Antibody Fv designs against a Nocardia africana glyoxalase-like domain

Target, the glyoxalase-like domain: MQVLRTYARVYTSNLETTTAALTAATGVRVGMQFDMPNGLRLASIGQILIVAGDDTILAPYRATQATVIVDDLDQFHAALLTSGADIVREPQTVPTGRNLTARLTPEVQIEYVEWDKAQWQRINAAAPSAD

Starting Fv, numbered sequentially along each chain: VH: QVQLQQPGAELVQPGTSVRLSCKASGYTFTLAYIHWVKQRPGQGLEWIGEIFPLVGRINYNEKFKTKATLTVDKSSSTAYMQLSSLTSEDSAVYYCTREYLLSVYVDYWGQGTLVTVSA VL: DIQMTQSPASLSASVGETVTITCRASGNIGIYLAWYQQKQGKSPQLLVYNADSLADGVPSRFSGSESGTQYSLKINSLQPEDFGSYYCQHISNYTSTFGSGTKLELK

The two are predicted to dock like this:
């Protein structure tokens, strides 16, 4: 049961402008990118995850502060339930693999993702090994 | 449509400097990198460096770090490369090419500038 | 820095043949490899990006693939317009590397 990576989430209505600002500030190129069926656009700059959409699309997600990539979602799910966390979004299949969202305290909400392992190897190797 | 316009040729003397231009159009200049690439006659492509116009951040191939100087003029959407202390080794075609911010590959190329360093 | 070893350096083939060109990366580069075609006297043109995605307007006889750190460009049923030079490229946060190139010539 391991955390593979943690992303800090930032929310925006303009993916291109936000990506440009973060690239300018860090020198880091865009890593993973996904367009979700609901209109969300996701992109990473290092360990920052940009979540882009209009206000209506973003509203359900703004409470989530981080995305944690894990090796085994079911083990994390069980541990969260044992600790008394509230499962805000139950385990489900998404284009990247499987995810859930948990509220650990009234002020702390985290998305947990078990990424498809082949996809993760391809994405992870490109983003963090660019040197 | 995206275009990168380069002058066709420059004839220069050894020991001098030349500034090559690359005028971009058809996209937002600050949302892409500009790369510069050297190709000697009959030879492969050799990466010189890149510039991110929004802030002027530059990365050079170490081989070219003292030969090339990259700049931009955001108001005219133009990238420049100055080559200094020219020798016959600098005789080549020099391309500019674009990498859009949400891509990690170059997609559009200028037509190239043939630099000829006369003996 | 990542090194790109491209092979073969040259290749002779006939129209209608199938050819494969390879690039091997010295470390993990994931999907971030692109292929370019350069016809004599012309600028390079993007063929494949993200290892296996065809650029707009590129015929389906071109395909890219990866296995570990080896990347391949396959051209099925060669056409007269396919002769020229081919290059792979990897872009990192600080540097970029082109393969040494493959010259594809009519046999």
């Amino acid at each position: 049961m391991q955390v593979l990576r943690t992303y800090a989430r930032v929310y925006t209505s303009n993916l291109e402008t936000t990506t440009a600002a973060l690239t300018a500030a860090t020198g880091v190129r865009v890593g993973m990118q996904f367009d979700m069926p609901n209109g969300l656009r996701l992109a990473s700059i290092g360990q920052i995850l940009i979540v882009a959409g209009d206000d209506t699309i973003l509203a359900p997600y703004r409470a989530t502060q981080a995305t944690v990539i894990v090796d085994d979602l079911d083990q994390f799910h069980a541990a969260l339930l044992t600790s008394g966390a509230d499962i805000v979004r139950e385990p489900q299949t998404v284009p990247t693999g499987r995810n859930l969202t948990a509220r650990l305290t009234p002020e702390v909400q985290i998305e947990y993702v078990e990424w498809d392992k082949a996809q993760w190897q391809r994405i992870n190797a490109a983003a963090p090994s660019a040197d | 449509q995206v275009q990168l316009q380069q002058p066709g040729a420059e004839l220069v003397q050894p020991g001098t400097s030349v500034r090559l231009s690359c005028k971009a159009s058809g996209y937002t200049f600050t949302l892409a990198y500009i790369h510069w690439v050297k190709q000697r006659p009959g030879q492969g492509l050799e990466w010189i460096g890149e510039i991110f116009p929004l802030v002027g951040r530059i990365n050079y191939n170490e081989k070219f770090k003292t030969k090339a100087t990259l700049t931009v003029d955001k108001s005219s959407s133009t990238a420049y490369m100055q080559l200094s202390s020219l020798t016959s080794e600098d005789s080549a075609v020099y391309y500019c090419t674009r990498e859009y911010l949400l891509s990690v590959y170059v997609d559009y190329w200028g037509q190239g500038t043939l630099v000829t360093v006369s003996a | 820095d990542i090194q790109m070893t491209q092979s073969p350096a040259s290749l002779s083939a006939s129209v209608g043949e199938t050819v494969t060109i390879t690039c091997r990366a010295s470390g993990n580069i994931g999907i971030y490899l692109a292929w370019y075609q350069q016809k004599q006297g012309k600028s390079p043109q993007l063929l494949v990006y993200n290892a296996d995605s065809l650029a707009d307007g590129v015929p389906s006889r071109f395909s890219g693939s990866e296995s570990g750190t080896q990347y391949s460009l396959k051209i099925n049923s060669l056409q007269p317009e396919d002769f020229g030079s081919y290059y792979c490229q990897h872009i990192s946060n600080y540097t970029s590397t082109f393969g040494s190139g493959t010259k594809l010539e009519l046999k």

All structures, and all gains or losses in binding, are computed rather than measured.

Design 1 combines F to Y at VH position 52 with G to L at VL position 30. Placed in the starting sequence, they shift predicted binding unfavorably. VH F52 lies against target helix residues A20, T23 and A24, whereas the tyrosine hydrogen-bonds to the A24 backbone and reaches toward T26 and G27. The Fv moves, and VH L31, L54 and V55 lose helix contacts, which may explain the decline. VL position 30 stays peripheral. The starting design remains the parent sequence.

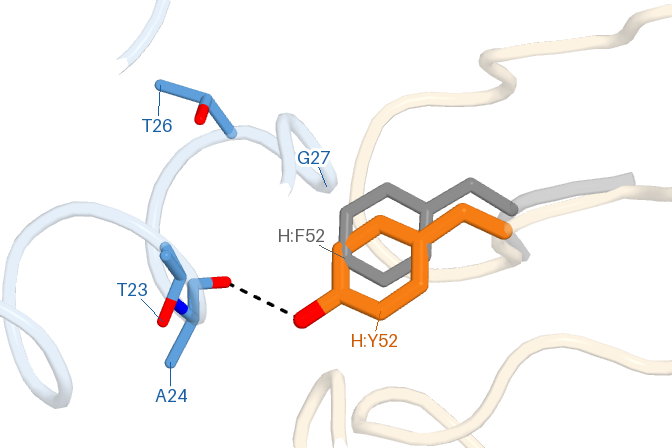
F (gray) to Y (orange) at VH position 52, with the old binder overlaid on the new pose, beside target T23, A24, T26 and G27 (blue). These views use one predicted model apiece and draw its polar contacts as dashes; the text counts only contacts that most of the models share.

Design 2 has R to W at VH position 57 and I to L at VL position 29. With these in place, predicted binding falls. The tryptophan rests on target A24, T26 and G27 but lacks the arginine's hydrogen bond to the A24 backbone, and VL L29 only grazes target A126. Extra surface may be a poor exchange for that bond.

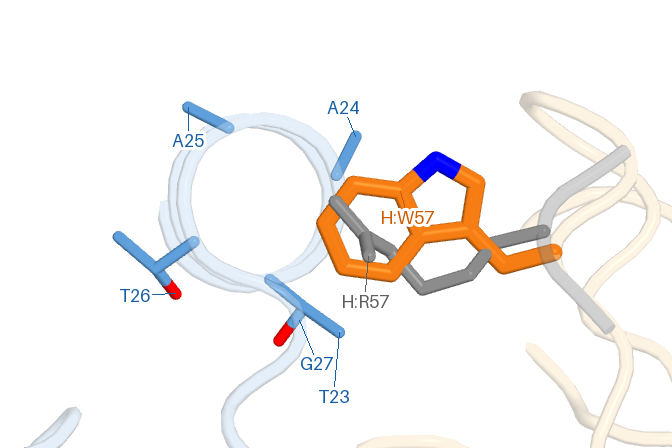
R to W at VH position 57, beside target T23 through G27.

In design 3, the binder takes on L to H at VH position 102 and I to K at VL position 29, and its engagement is expected to be impaired. The histidine adds a hydrogen bond to target Q33 and keeps contact with L15 and T19, but leaves E16. A polar ring may suit this partly nonpolar patch less than leucine does, although VL K29, which hardly meets the target, could instead unsettle its own loop.

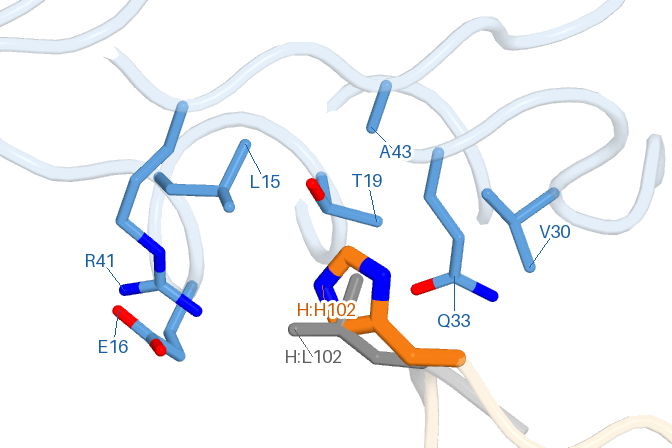
L to H at VH position 102, among target L15, E16, T19, V30 and Q33.

Design 4 examines L to S at VH position 102 with A to P at VL position 51, and the computed result is a loss relative to the parent sequence. The small serine gives up target L15, E16 and T19 for hydrogen bonds to T23 and the V30 backbone. Neighboring VH L101 slips off target T19, A20 and T23, so lost nonpolar packing is a plausible cause. VL position 51 only brushes target R122 either way.

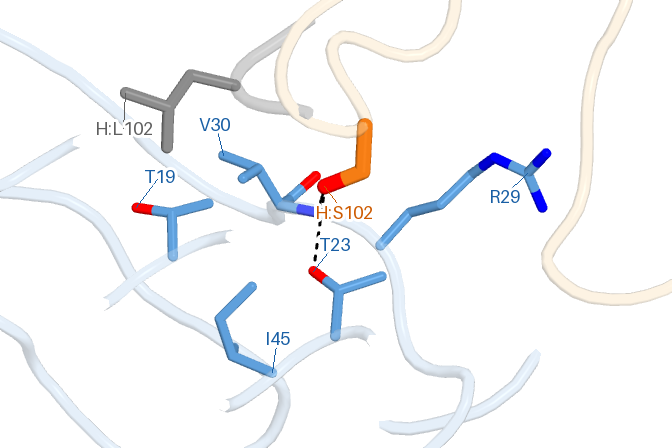
L to S at VH position 102, overlaid on the new pose, near target T19, T23, R29 and V30.

Design 5 puts L to E at VH position 101 and Y to L at VL position 32 into the parent sequence, shifting modelled binding sharply for the worse. VH L101 covers target T19, A20 and T23, while the glutamate finds no stable partner, perhaps because this surface offers no countercharge. VL L32 still meets target A126 but loses the tyrosine's hydrogen bond to the G31 backbone.

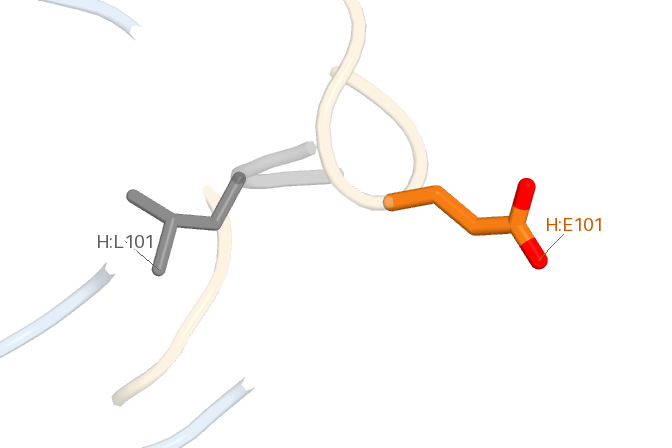
L to E at VH position 101, with the old binder overlaid on the new pose.

Design 6 carries Y to E at VH position 33 and Y to F at VL position 94. With both in place, predicted binding falls steeply. In the parent sequence, VH Y33 leans on target R29 and VL Y94 skims it. The new complex cannot be modelled reliably, so no new contacts explain the result.

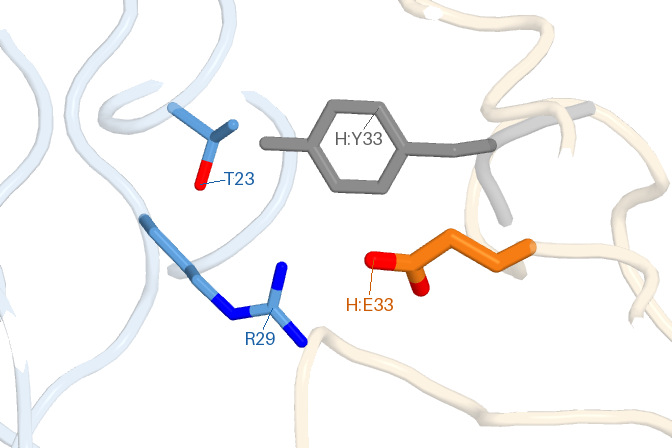
Y to E at VH position 33, with target T23 and R29.

If the binder takes on E to W at VH position 50 and S to Y at VL position 92, as in design 7, its engagement is expected to be severely impaired. Target R29 loses its salt bridge to VH E50, its hydrogen bond to the VL S92 backbone and its packing against VH E99. VL Y92 lies on target A126 instead. Neutral tryptophan cannot replace a carboxylate, and the loosened hold on the target arginine probably matters most.

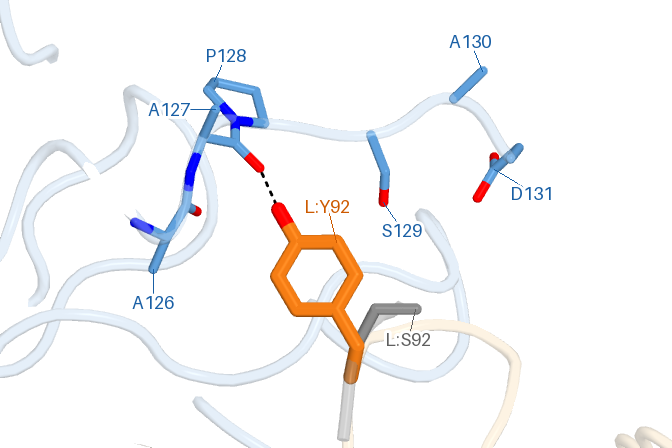
S to Y at VL position 92, beside target A126 through D131.

Design 8 tests E to D at VH position 50 with N to V at VL position 93, and the result is a predicted loss. The shorter acid keeps the salt bridge to target R29. Valine touches more of the target's loops but cannot make asparagine's side-chain hydrogen bond to the R29 backbone. That may contribute, as may the contacts VH loses with target E16 and T23.

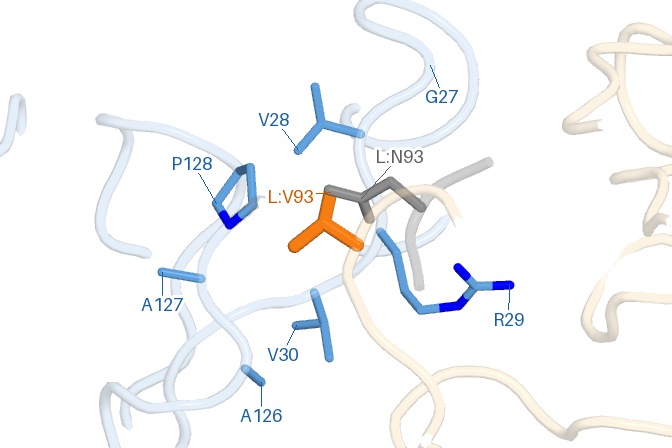
N to V at VL position 93, near target V28, R29, A127 and P128.

Design 9 introduces L to F at VH position 101 and S to P at VH position 103, which shift computed binding very unfavorably. Phenylalanine meets target E16 and T19 but gives up A20 and T23. The proline makes little contact, and the intervening VH L102 loses its backbone hydrogen bond to target Q33. A bulky ring and a constrained backbone may together distort this loop.

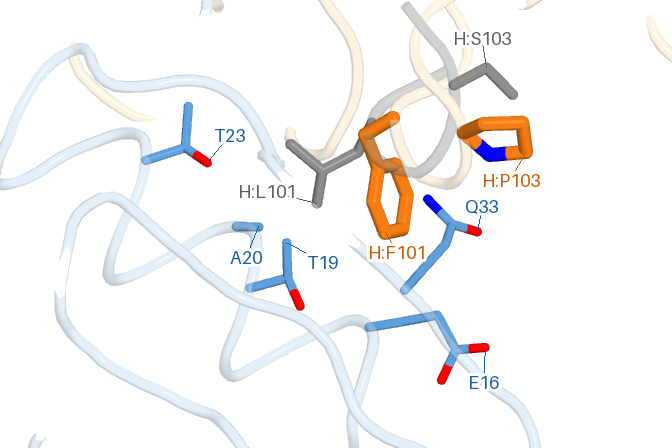
L to F at VH position 101 and S to P at VH position 103, with target E16, T19, A20, T23 and Q33.

Design 10 carries L to F at VH position 31 and Y to R at VL position 94. With these in place, predicted binding rises. The larger phenylalanine keeps target E16 and extends along the helix to A20. Where VL Y94 only skimmed target R29, the arginine forms a salt bridge with target D131. Either replacement could account for the gain, and both pass into the parent sequence.

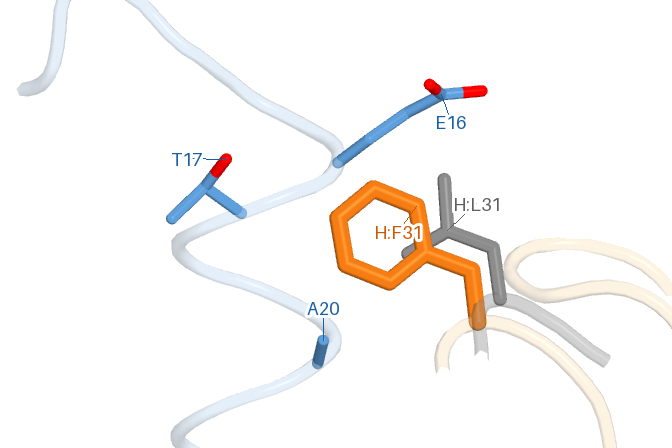
L to F at VH position 31, beside target E16, T17 and A20.

In design 11, the binder takes on L to I at VH position 101 and N to Y at VL position 28, and its engagement is expected to be enhanced. Isoleucine preserves the aliphatic contact with target T19 and A20 and adds E16. VL N28 rests on target A125, while the longer tyrosine lies against Q121 and hydrogen-bonds to the backbones of target Q121 and R122. These additions seem to outweigh the bonds VL Y32 loses to target V30 and G31. Both replacements are kept.

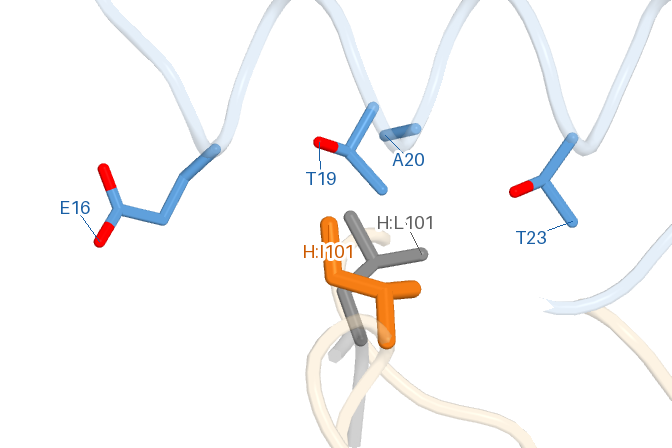
L to I at VH position 101, beside target E16, T19, A20 and T23.

Design 12 examines I to T at VH position 101 with I to V at VL position 31, giving a computed loss relative to the parent sequence. Threonine retains target E16 but not T19 or A20. Valine still touches target R122, but loses I123 and the main-chain hydrogen bond with R122. Both smaller side chains may underfill their sites.

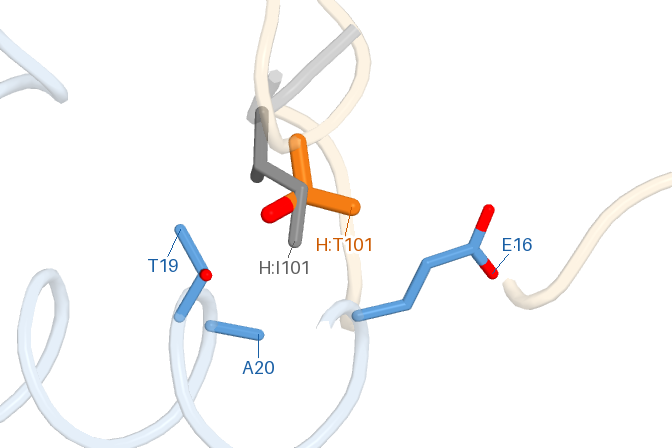
I to T at VH position 101, beside target E16, T19 and A20.

Design 13 places L to S at VH position 54 and I to L at VL position 31 in the parent sequence, shifting predicted binding far downward. Serine trades nonpolar contact with target A20 and A24 for a hydrogen bond to the A24 backbone. VL L31, though the same size as isoleucine, lets go of target R122 and I123, hinting that branching matters. The Fv also repositions, taking VH F31 off target E16, T17 and A20.

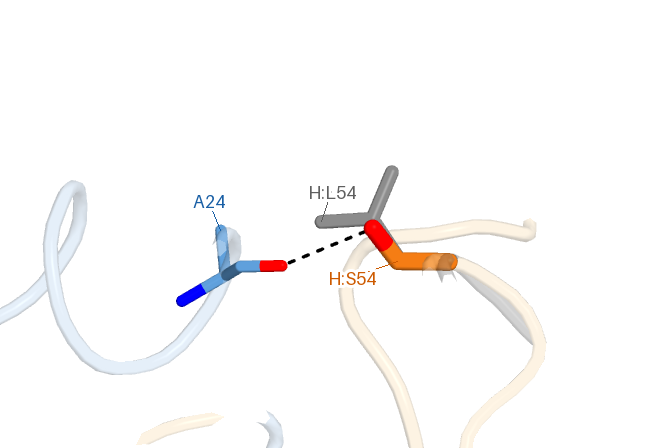
L to S at VH position 54, overlaid on the new pose, beside target A24.

Design 14 has V to N at VH position 104 and Y to R at VL position 32. With both in place, modelled binding rises. VH V104 scarcely reaches the target, whereas the asparagine amide hydrogen-bonds to the target V30 backbone. VL R32 keeps the tyrosine's bond to the target I123 backbone, adds one to the G31 backbone, and rests on A127 and P128 instead of A126. The new bonds plausibly outweigh the one VH L102 loses to target Q33. Both replacements are kept.

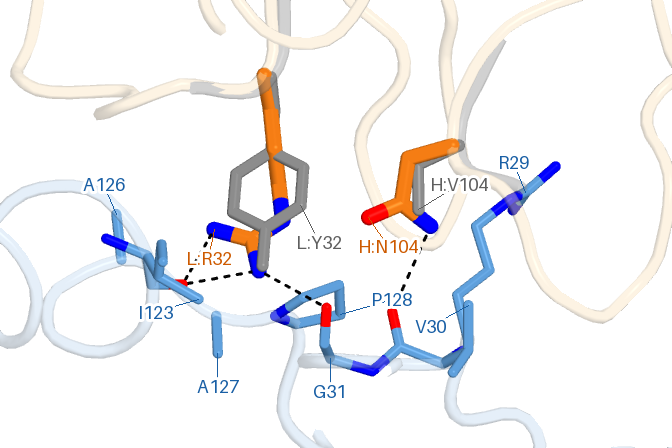
Y to R at VL position 32 and V to N at VH position 104, with target V30, G31, I123, A127 and P128.

Design 14 is the best overall, predicted to bind far better than the start: VH: QVQLQQPGAELVQPGTSVRLSCKASGYTFTFAYIHWVKQRPGQGLEWIGEIFPLVGRINYNEKFKTKATLTVDKSSSTAYMQLSSLTSEDSAVYYCTREYILSNYVDYWGQGTLVTVSA VL: DIQMTQSPASLSASVGETVTITCRASGYIGIRLAWYQQKQGKSPQLLVYNADSLADGVPSRFSGSESGTQYSLKINSLQPEDFGSYYCQHISNRTSTFGSGTKLELK

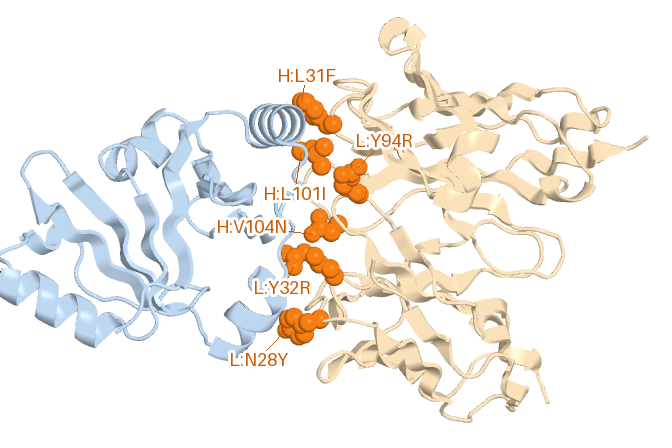
The final complex, with the target pale blue, the binder pale orange and side chains that differ from the start as orange spheres.

The predictions favor a binder that holds three parts of this target, though paired replacements leave individual contributions uncertain. On the target helix from L15 to A24, they favor nonpolar side chains: phenylalanine at VH 31 and 52, leucine at VH 54 and 102, and isoleucine or leucine at VH 101, with VH R57 bonding to the backbone at the helix end. Around target R29, they favor acids at VH 50 and 99, tyrosine at VH 33, and asparagines at VH 104 and VL 93 that bond to the target loop's backbone. Along the target's C-terminal stretch, they favor VL Y28, I31 and R32 for packing and backbone hydrogen bonds, VL D52 and E66 opposite target R122, and VL R94 opposite target D131.

They disfavor designs that put polar or charged residues into the helix-facing aliphatic positions, combine bulk and proline in the VH 101 to 103 loop, or remove a partner of target R29. New hydrogen bonds appear most useful when the packing on the helix survives alongside them.